Fitting a minibinder to a ring-studded protein surface

How do you grip a surface that mixes oily rings with polar groups and positive charge? Rings favor nonpolar cover, but polar atoms need new partners if they are to give up their water. That is the problem posed by a site on the MmcQ/YjbR family DNA-binding protein from Listeria grayi.

Target sequence: MCIVIVQHLKLLTLKGDLEMEKDILLLQKINKCLALPGTEEVFPFGAETHVLRLAEKMFALIHRMPTGELYMSLKCDPAKAEILMQEYRSIMPGYHLNKQHWITIVYHDDAATEVEAELEQKLIEASYRLVFYKLTKKKQQAFRLKYGGELFDKSE

Starting binder: DLYATLDRFDRSYELQKERLAGNPEFNRLAAMMLEARRQADESGGDPDAVDIDPRLVLRDILAVIAAN

The binder's second helix lies against target F45, the following loop runs along target H96 to W102, and the third helix meets target H96. Every edit is to the binder, and each trial builds on the running best, initially this starting design. All structures and effects on binding here come from computation, with nothing measured.

Trial 1 combines M32Y and D51I. Binder M32 touches target F45 and H96. Binder D51 rests against target M58 and W102, pairs with K75, and hydrogen-bonds to W102 and the N98 backbone. Is there any binding benefit? Result: none, and a large predicted loss. No reliable binding arrangement emerges. Tyrosine may crowd its neighbors, and isoleucine cannot replace aspartate's polar bonds.

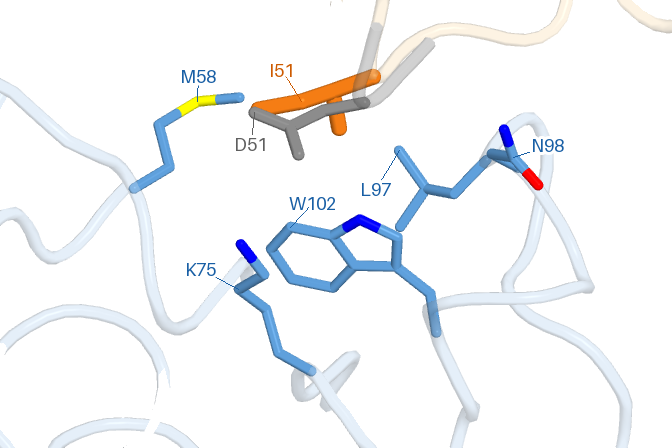
D51I beside target M58, K75, N98 and W102, with the old side chain gray, the new one orange and target residues blue. The close-ups each come from a single predicted structure, whose polar contacts are dashed; only those that persist from model to model count as bonds in the text.

Trial 2 pairs A31N, at an alanine touching target F45, with D51N, at the aspartate paired with target K75. Does this variant bind more tightly than the running best? Result: no, it is predicted to bind far less tightly. Both asparagines keep most contacts, but the K75 salt bridge goes and nearby loop contacts loosen. Lost charge or a polar group against F45 could be responsible.

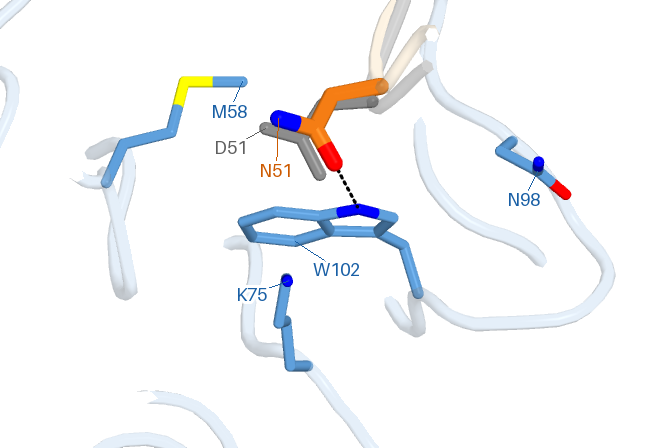
D51N with target M58, K75, N98 and W102.

Trial 3 makes R28W and I52V. Binder R28 lies against target F45, while I52 grazes target F45, M58 and H96 to N98. Claim: the variant and the running best bind about equally. True or false? Result: false; predicted binding is far worse. Tryptophan adds contacts with target H96 and T49, but binder V50 loses its backbone bond to target N98. The larger ring or smaller valine may unsettle the loop.

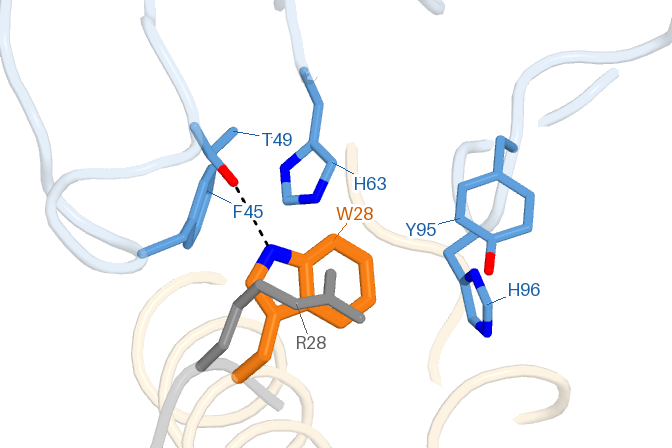
R28W with target F45, T49 and H96.

Trial 4 tries M32R and D53L. Binder M32 touches target F45 and H96, and D53 touches target L97 and bonds backbone to backbone with H96. Any benefit? Result: none; the pair is a severe predicted liability. The model cannot place the binder with confidence. Putting charge between rings, or removing an acid near target lysines, could each be costly.

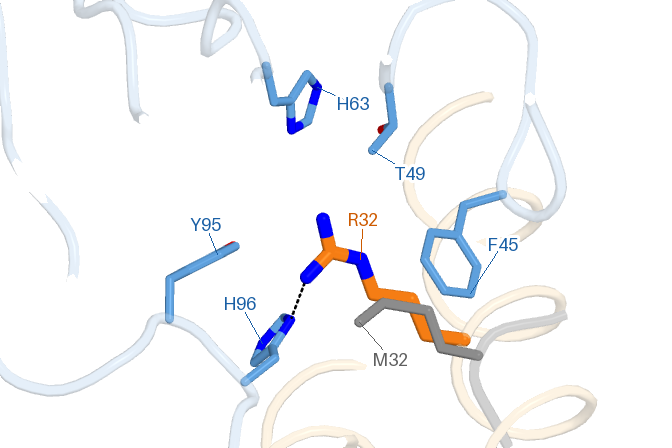
M32R with target F45, H63 and H96.

Trial 5 is E42S, removing the binder glutamate that pairs with target K57. Is binding tighter? Result: no, about as tight in the model. Serine finds no lasting partner, suggesting that the salt bridge contributes little.

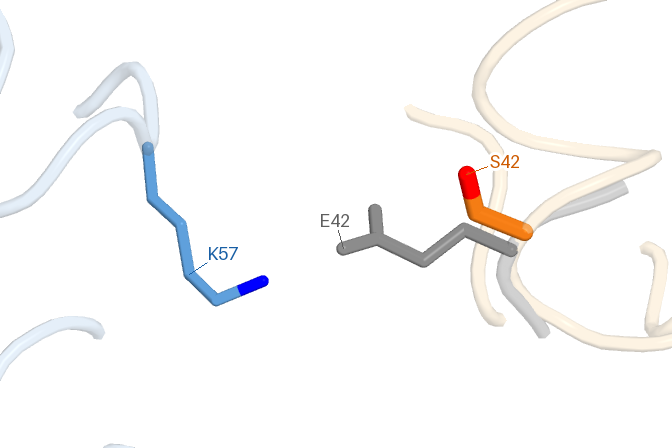
E42S with target K57.

Trial 6 combines D48H with I52V. Binder D48 touches and hydrogen-bonds to target H101, and I52 skims the site. True or false: binding stays about equal? Result: false; it is predicted to be worse. Histidine still bonds to H101 but no longer nestles against it, and valine stops brushing target F45 and M58. Either could matter.

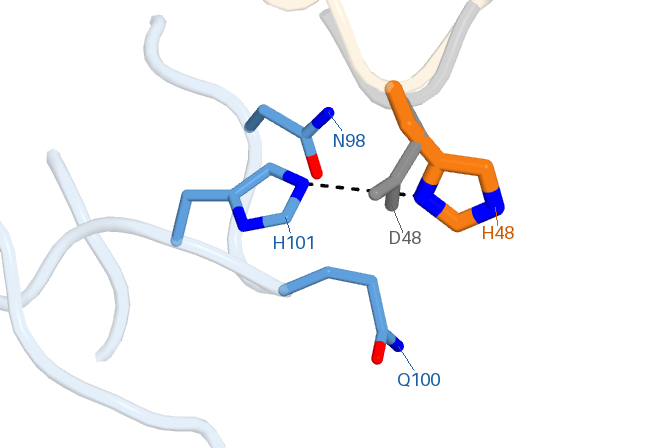
D48H with target N98, Q100 and H101.

Trial 7 makes D51Y, at the partner of target K75 and W102, and D60M, at an aspartate that touches and hydrogen-bonds to target H96. Do they help? Result: no, predicted binding falls sharply. No dependable complex appears, plausibly because two small polar partners give way to larger, uncharged ones.

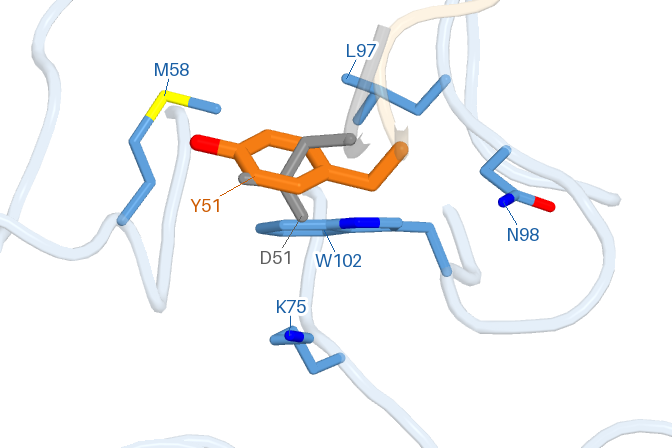
D51Y, laid onto the earlier design's pose, with target M58, K75 and W102.

Trial 8 applies D48L and D60Y to the aspartates bonded to target H101 and H96, respectively. Does the variant bind more tightly? Result: no, far less tightly by prediction. Leucine has only a backbone bond to H101, and tyrosine touches H96 without bonding. These histidines seem to favor polar partners, though the edits cannot be separated.

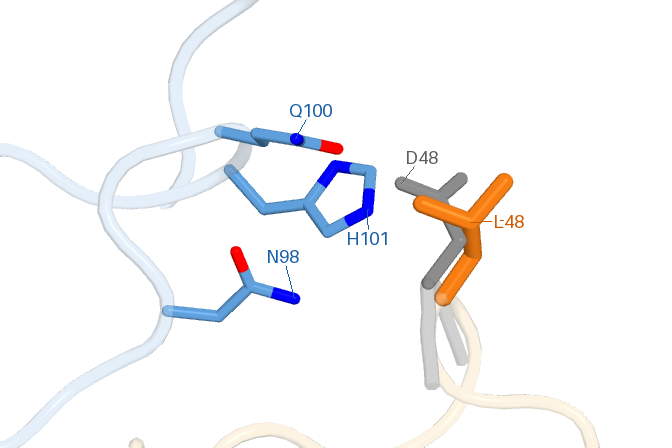
D48L with target N98, Q100 and H101.

Trial 9 pairs R28E, beside target F45, with D60I, at the partner of target H96. True or false: the two designs bind about equally? Result: false; the variant is expected to bind far worse. Its placement is uncertain. Glutamate offers F45 less nonpolar surface, and isoleucine's side chain cannot hydrogen-bond, so either may contribute.

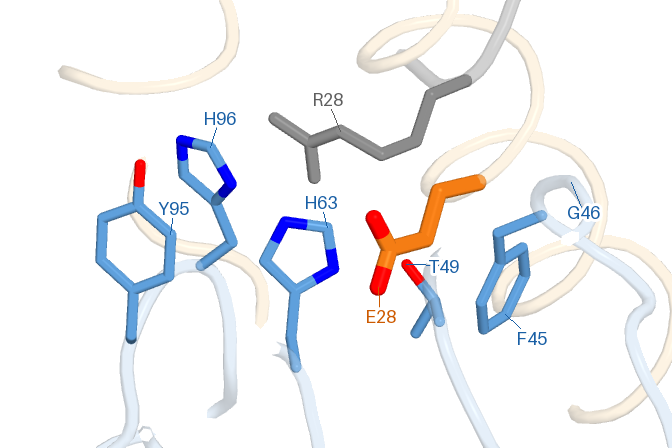
R28E, laid onto the earlier design's pose, with target F45, T49 and H96.

Trial 10 is A31Y, enlarging the alanine against target F45. Any binding benefit? Result: none, and the predicted cost is large. Tyrosine reaches target P44 as well as F45. Given the earlier asparagine variant, a likely reading is that this spot suits only a small side chain.

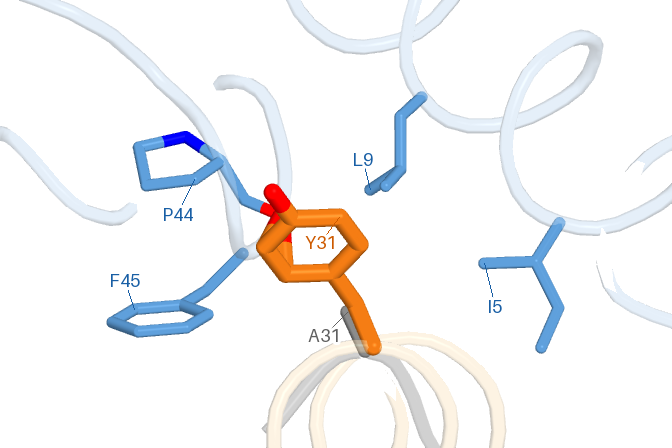
A31Y with target P44 and F45, the old binder laid onto the new pose.

Trial 11 is E35K, reversing a charge that lies against target F45. Is the grip tighter? Result: no, it is predicted to be about the same. Lysine keeps F45 and adds target M58, while binder P47 and D48 gain backbone bonds to target N98 and H101. Perhaps the carbon chain matters more here than its charged tip.

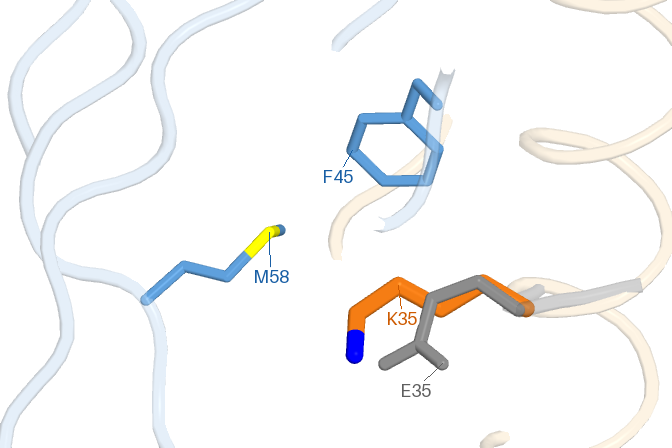
E35K with target F45 and M58.

Trial 12 makes R28M, against target F45, and I52M, at the loop residue skimming the site. True or false: binding is about equal? Result: true, according to the prediction. M28 keeps the F45 contact and M52 remains marginal. A flexible chain apparently can stand in for arginine.

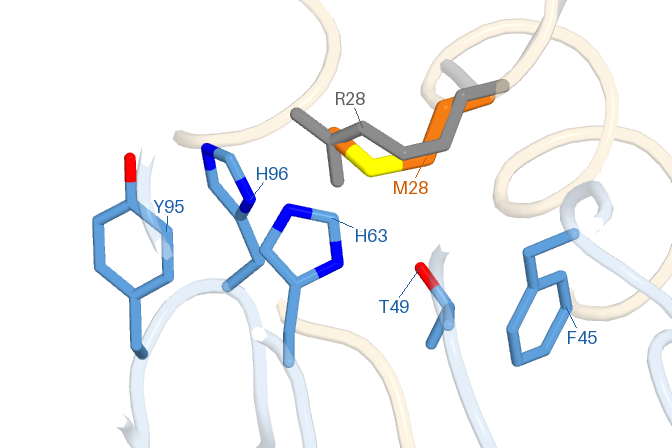
R28M with target F45, T49 and H96.

Trial 13 is E35Q, neutralizing the glutamate on target F45. Any benefit? Result: no predicted benefit and no harm. Glutamine keeps the contact, again suggesting that charge is unimportant here.

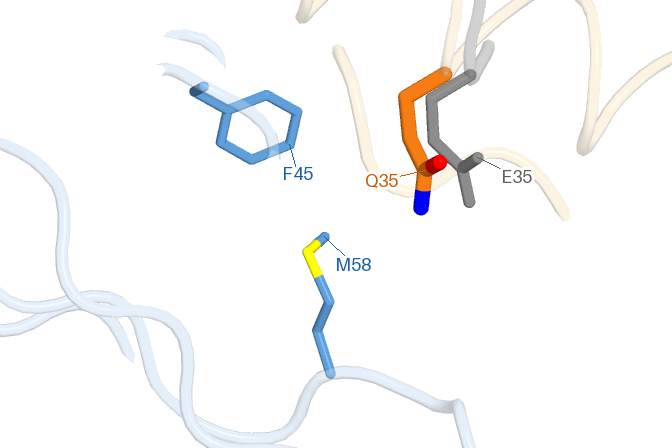
E35Q with target F45 and M58.

Trial 14 combines E35L, against target F45, with R55E, at a third-helix residue with no lasting target contact. Does it bind more tightly than the running best? Result: yes, more tightly in the model. Leucine covers target F45 and M58, and E55 remains unpartnered. Binder L29, P47 and D53 gain contacts with target H96, N98 and K99, respectively, the last a salt bridge. Nonpolar cover, added negative charge or both may help. Both edits are carried forward.

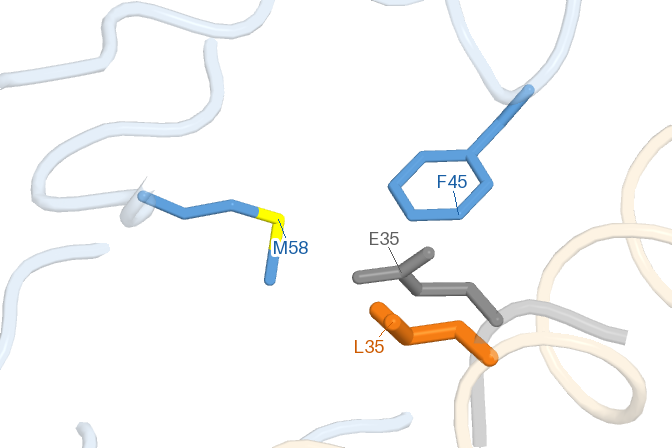
E35L with target F45 and M58.

Trial 15 is L56E, at a leucine touching target H96 in the running best. True or false: binding stays about equal? Result: false; predicted binding is better. Glutamate keeps that contact, hydrogen-bonds to the H96 backbone and pairs with target K99. It probably succeeds by preserving the packing while satisfying polar groups that leucine cannot. L56E is carried forward.

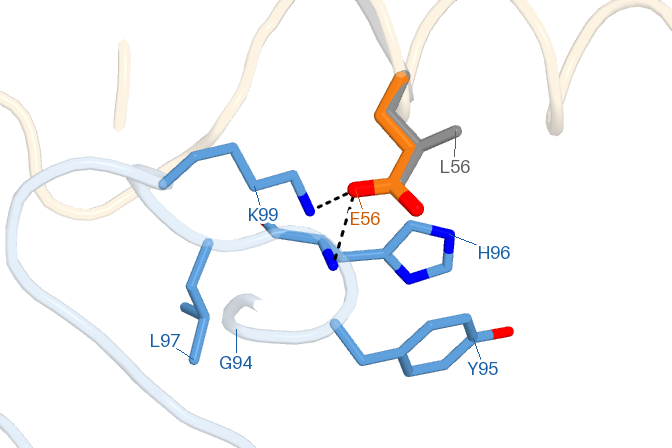
L56E with target H96, L97 and K99.

Trial 16 makes D53E and V57T. Binder D53 now touches target L97, pairs with K99 and bonds to the H96 backbone, while V57 touches target H96. Any benefit? Result: neither gain nor harm is predicted. E53 keeps its contacts except the salt bridge, T57 only brushes H96, and binder R28 loses a hydrogen bond it had acquired to H96. Binder E56 may make the lost bridge dispensable.

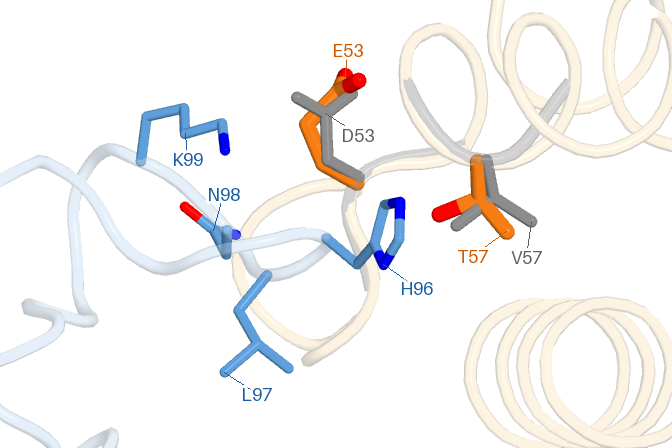
D53E and V57T with target H96, L97, N98 and K99.

Trial 17 is E18R, at a first-helix residue with no persistent target contact. Is binding tighter? Result: no, about as tight by prediction. Arginine finds no partner either, presumably being too far away.

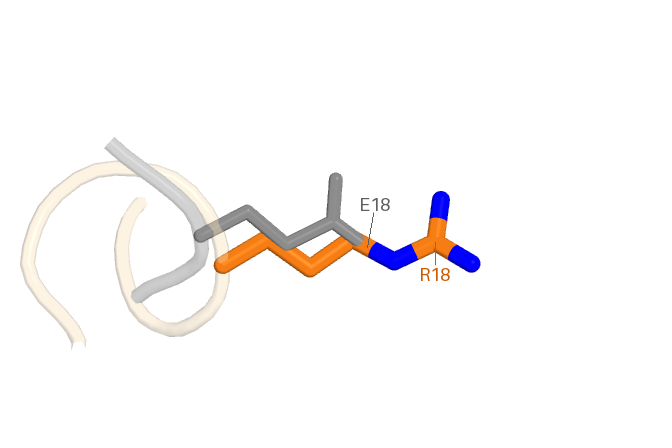
E18R, with no target residue near enough to draw.

Trial 18 pairs M32I, at the methionine touching target F45 and H96, with D53R, at a partner of target K99. True or false: the designs bind about equally? Result: false; modelled binding is far worse. The binder shifts, I32 moves to target H63, and binder R28 and L35 leave F45. R53 keeps its backbone bond but loses K99. Branching at 32 or charge repulsion at 53 could drive the shift.

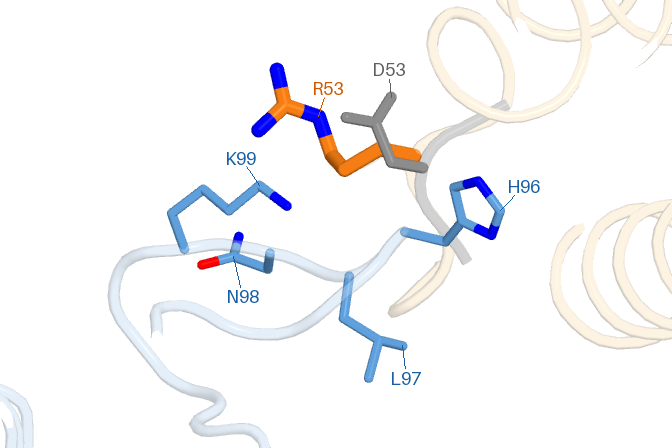
D53R with target H96, L97 and K99, the old binder laid onto the new pose.

Trial 19 is I52R, at the isoleucine grazing target H96, L97 and N98. Any benefit? Result: none; it is a predicted liability. Arginine touches target F45 and L97 and bonds to the H96 backbone, while binder R28 loses its bond to H96. The contacts do not clearly explain the decline, though burying a charge may be costly.

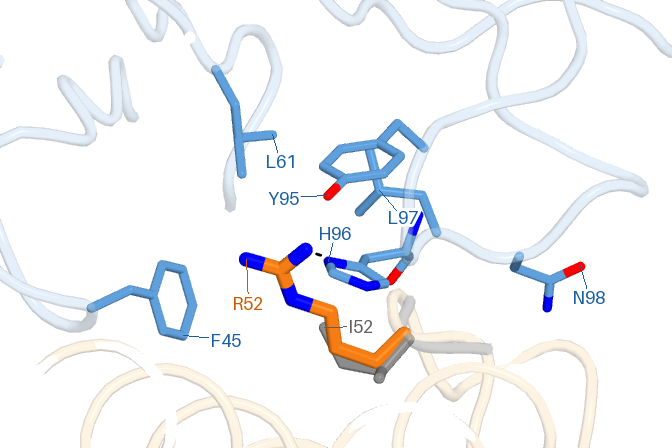
I52R with target F45, H96, L97 and N98.

The overall best comes from trial 15 and carries E35L, R55E and L56E. It is predicted to bind far better than the start, with a confidently modelled interface.

Final binder: DLYATLDRFDRSYELQKERLAGNPEFNRLAAMMLLARRQADESGGDPDAVDIDPEEVLRDILAVIAAN

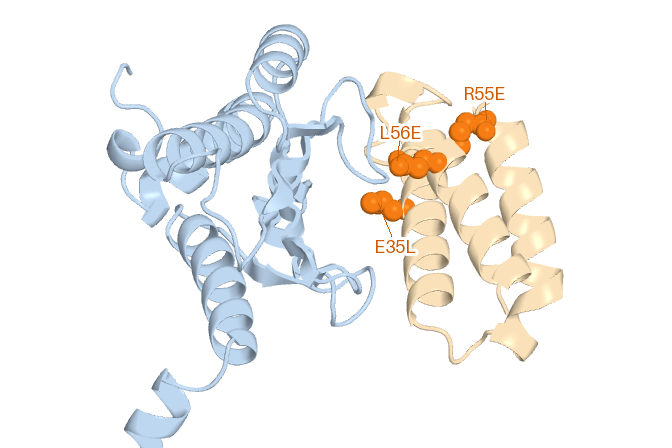
The final complex, target pale blue and binder pale orange, with changed side chains as orange spheres.

What does this target want? Around target F45, the predictions favor a flexible chain at binder position 28, a small alanine at 31, methionine at 32 and, tentatively, leucine at 35. Along the target's H96 to W102 stretch, they favor backbone hydrogen bonds and acidic partners: binder D48 for H101, D51 for W102, an acid at 53, E56 for H96 and K99, and D60 for H96. The clearest support is for A31 and E56, since the case for M32 and the aspartates rests on paired edits.

The predictions argue against bulk at binder position 31, arginine at 52 and, less certainly, large rings at 28 or 32 and nonpolar or positive replacements for those acids. Extra contacts alone are a poor guide here, so match each side chain to the space and polarity it faces.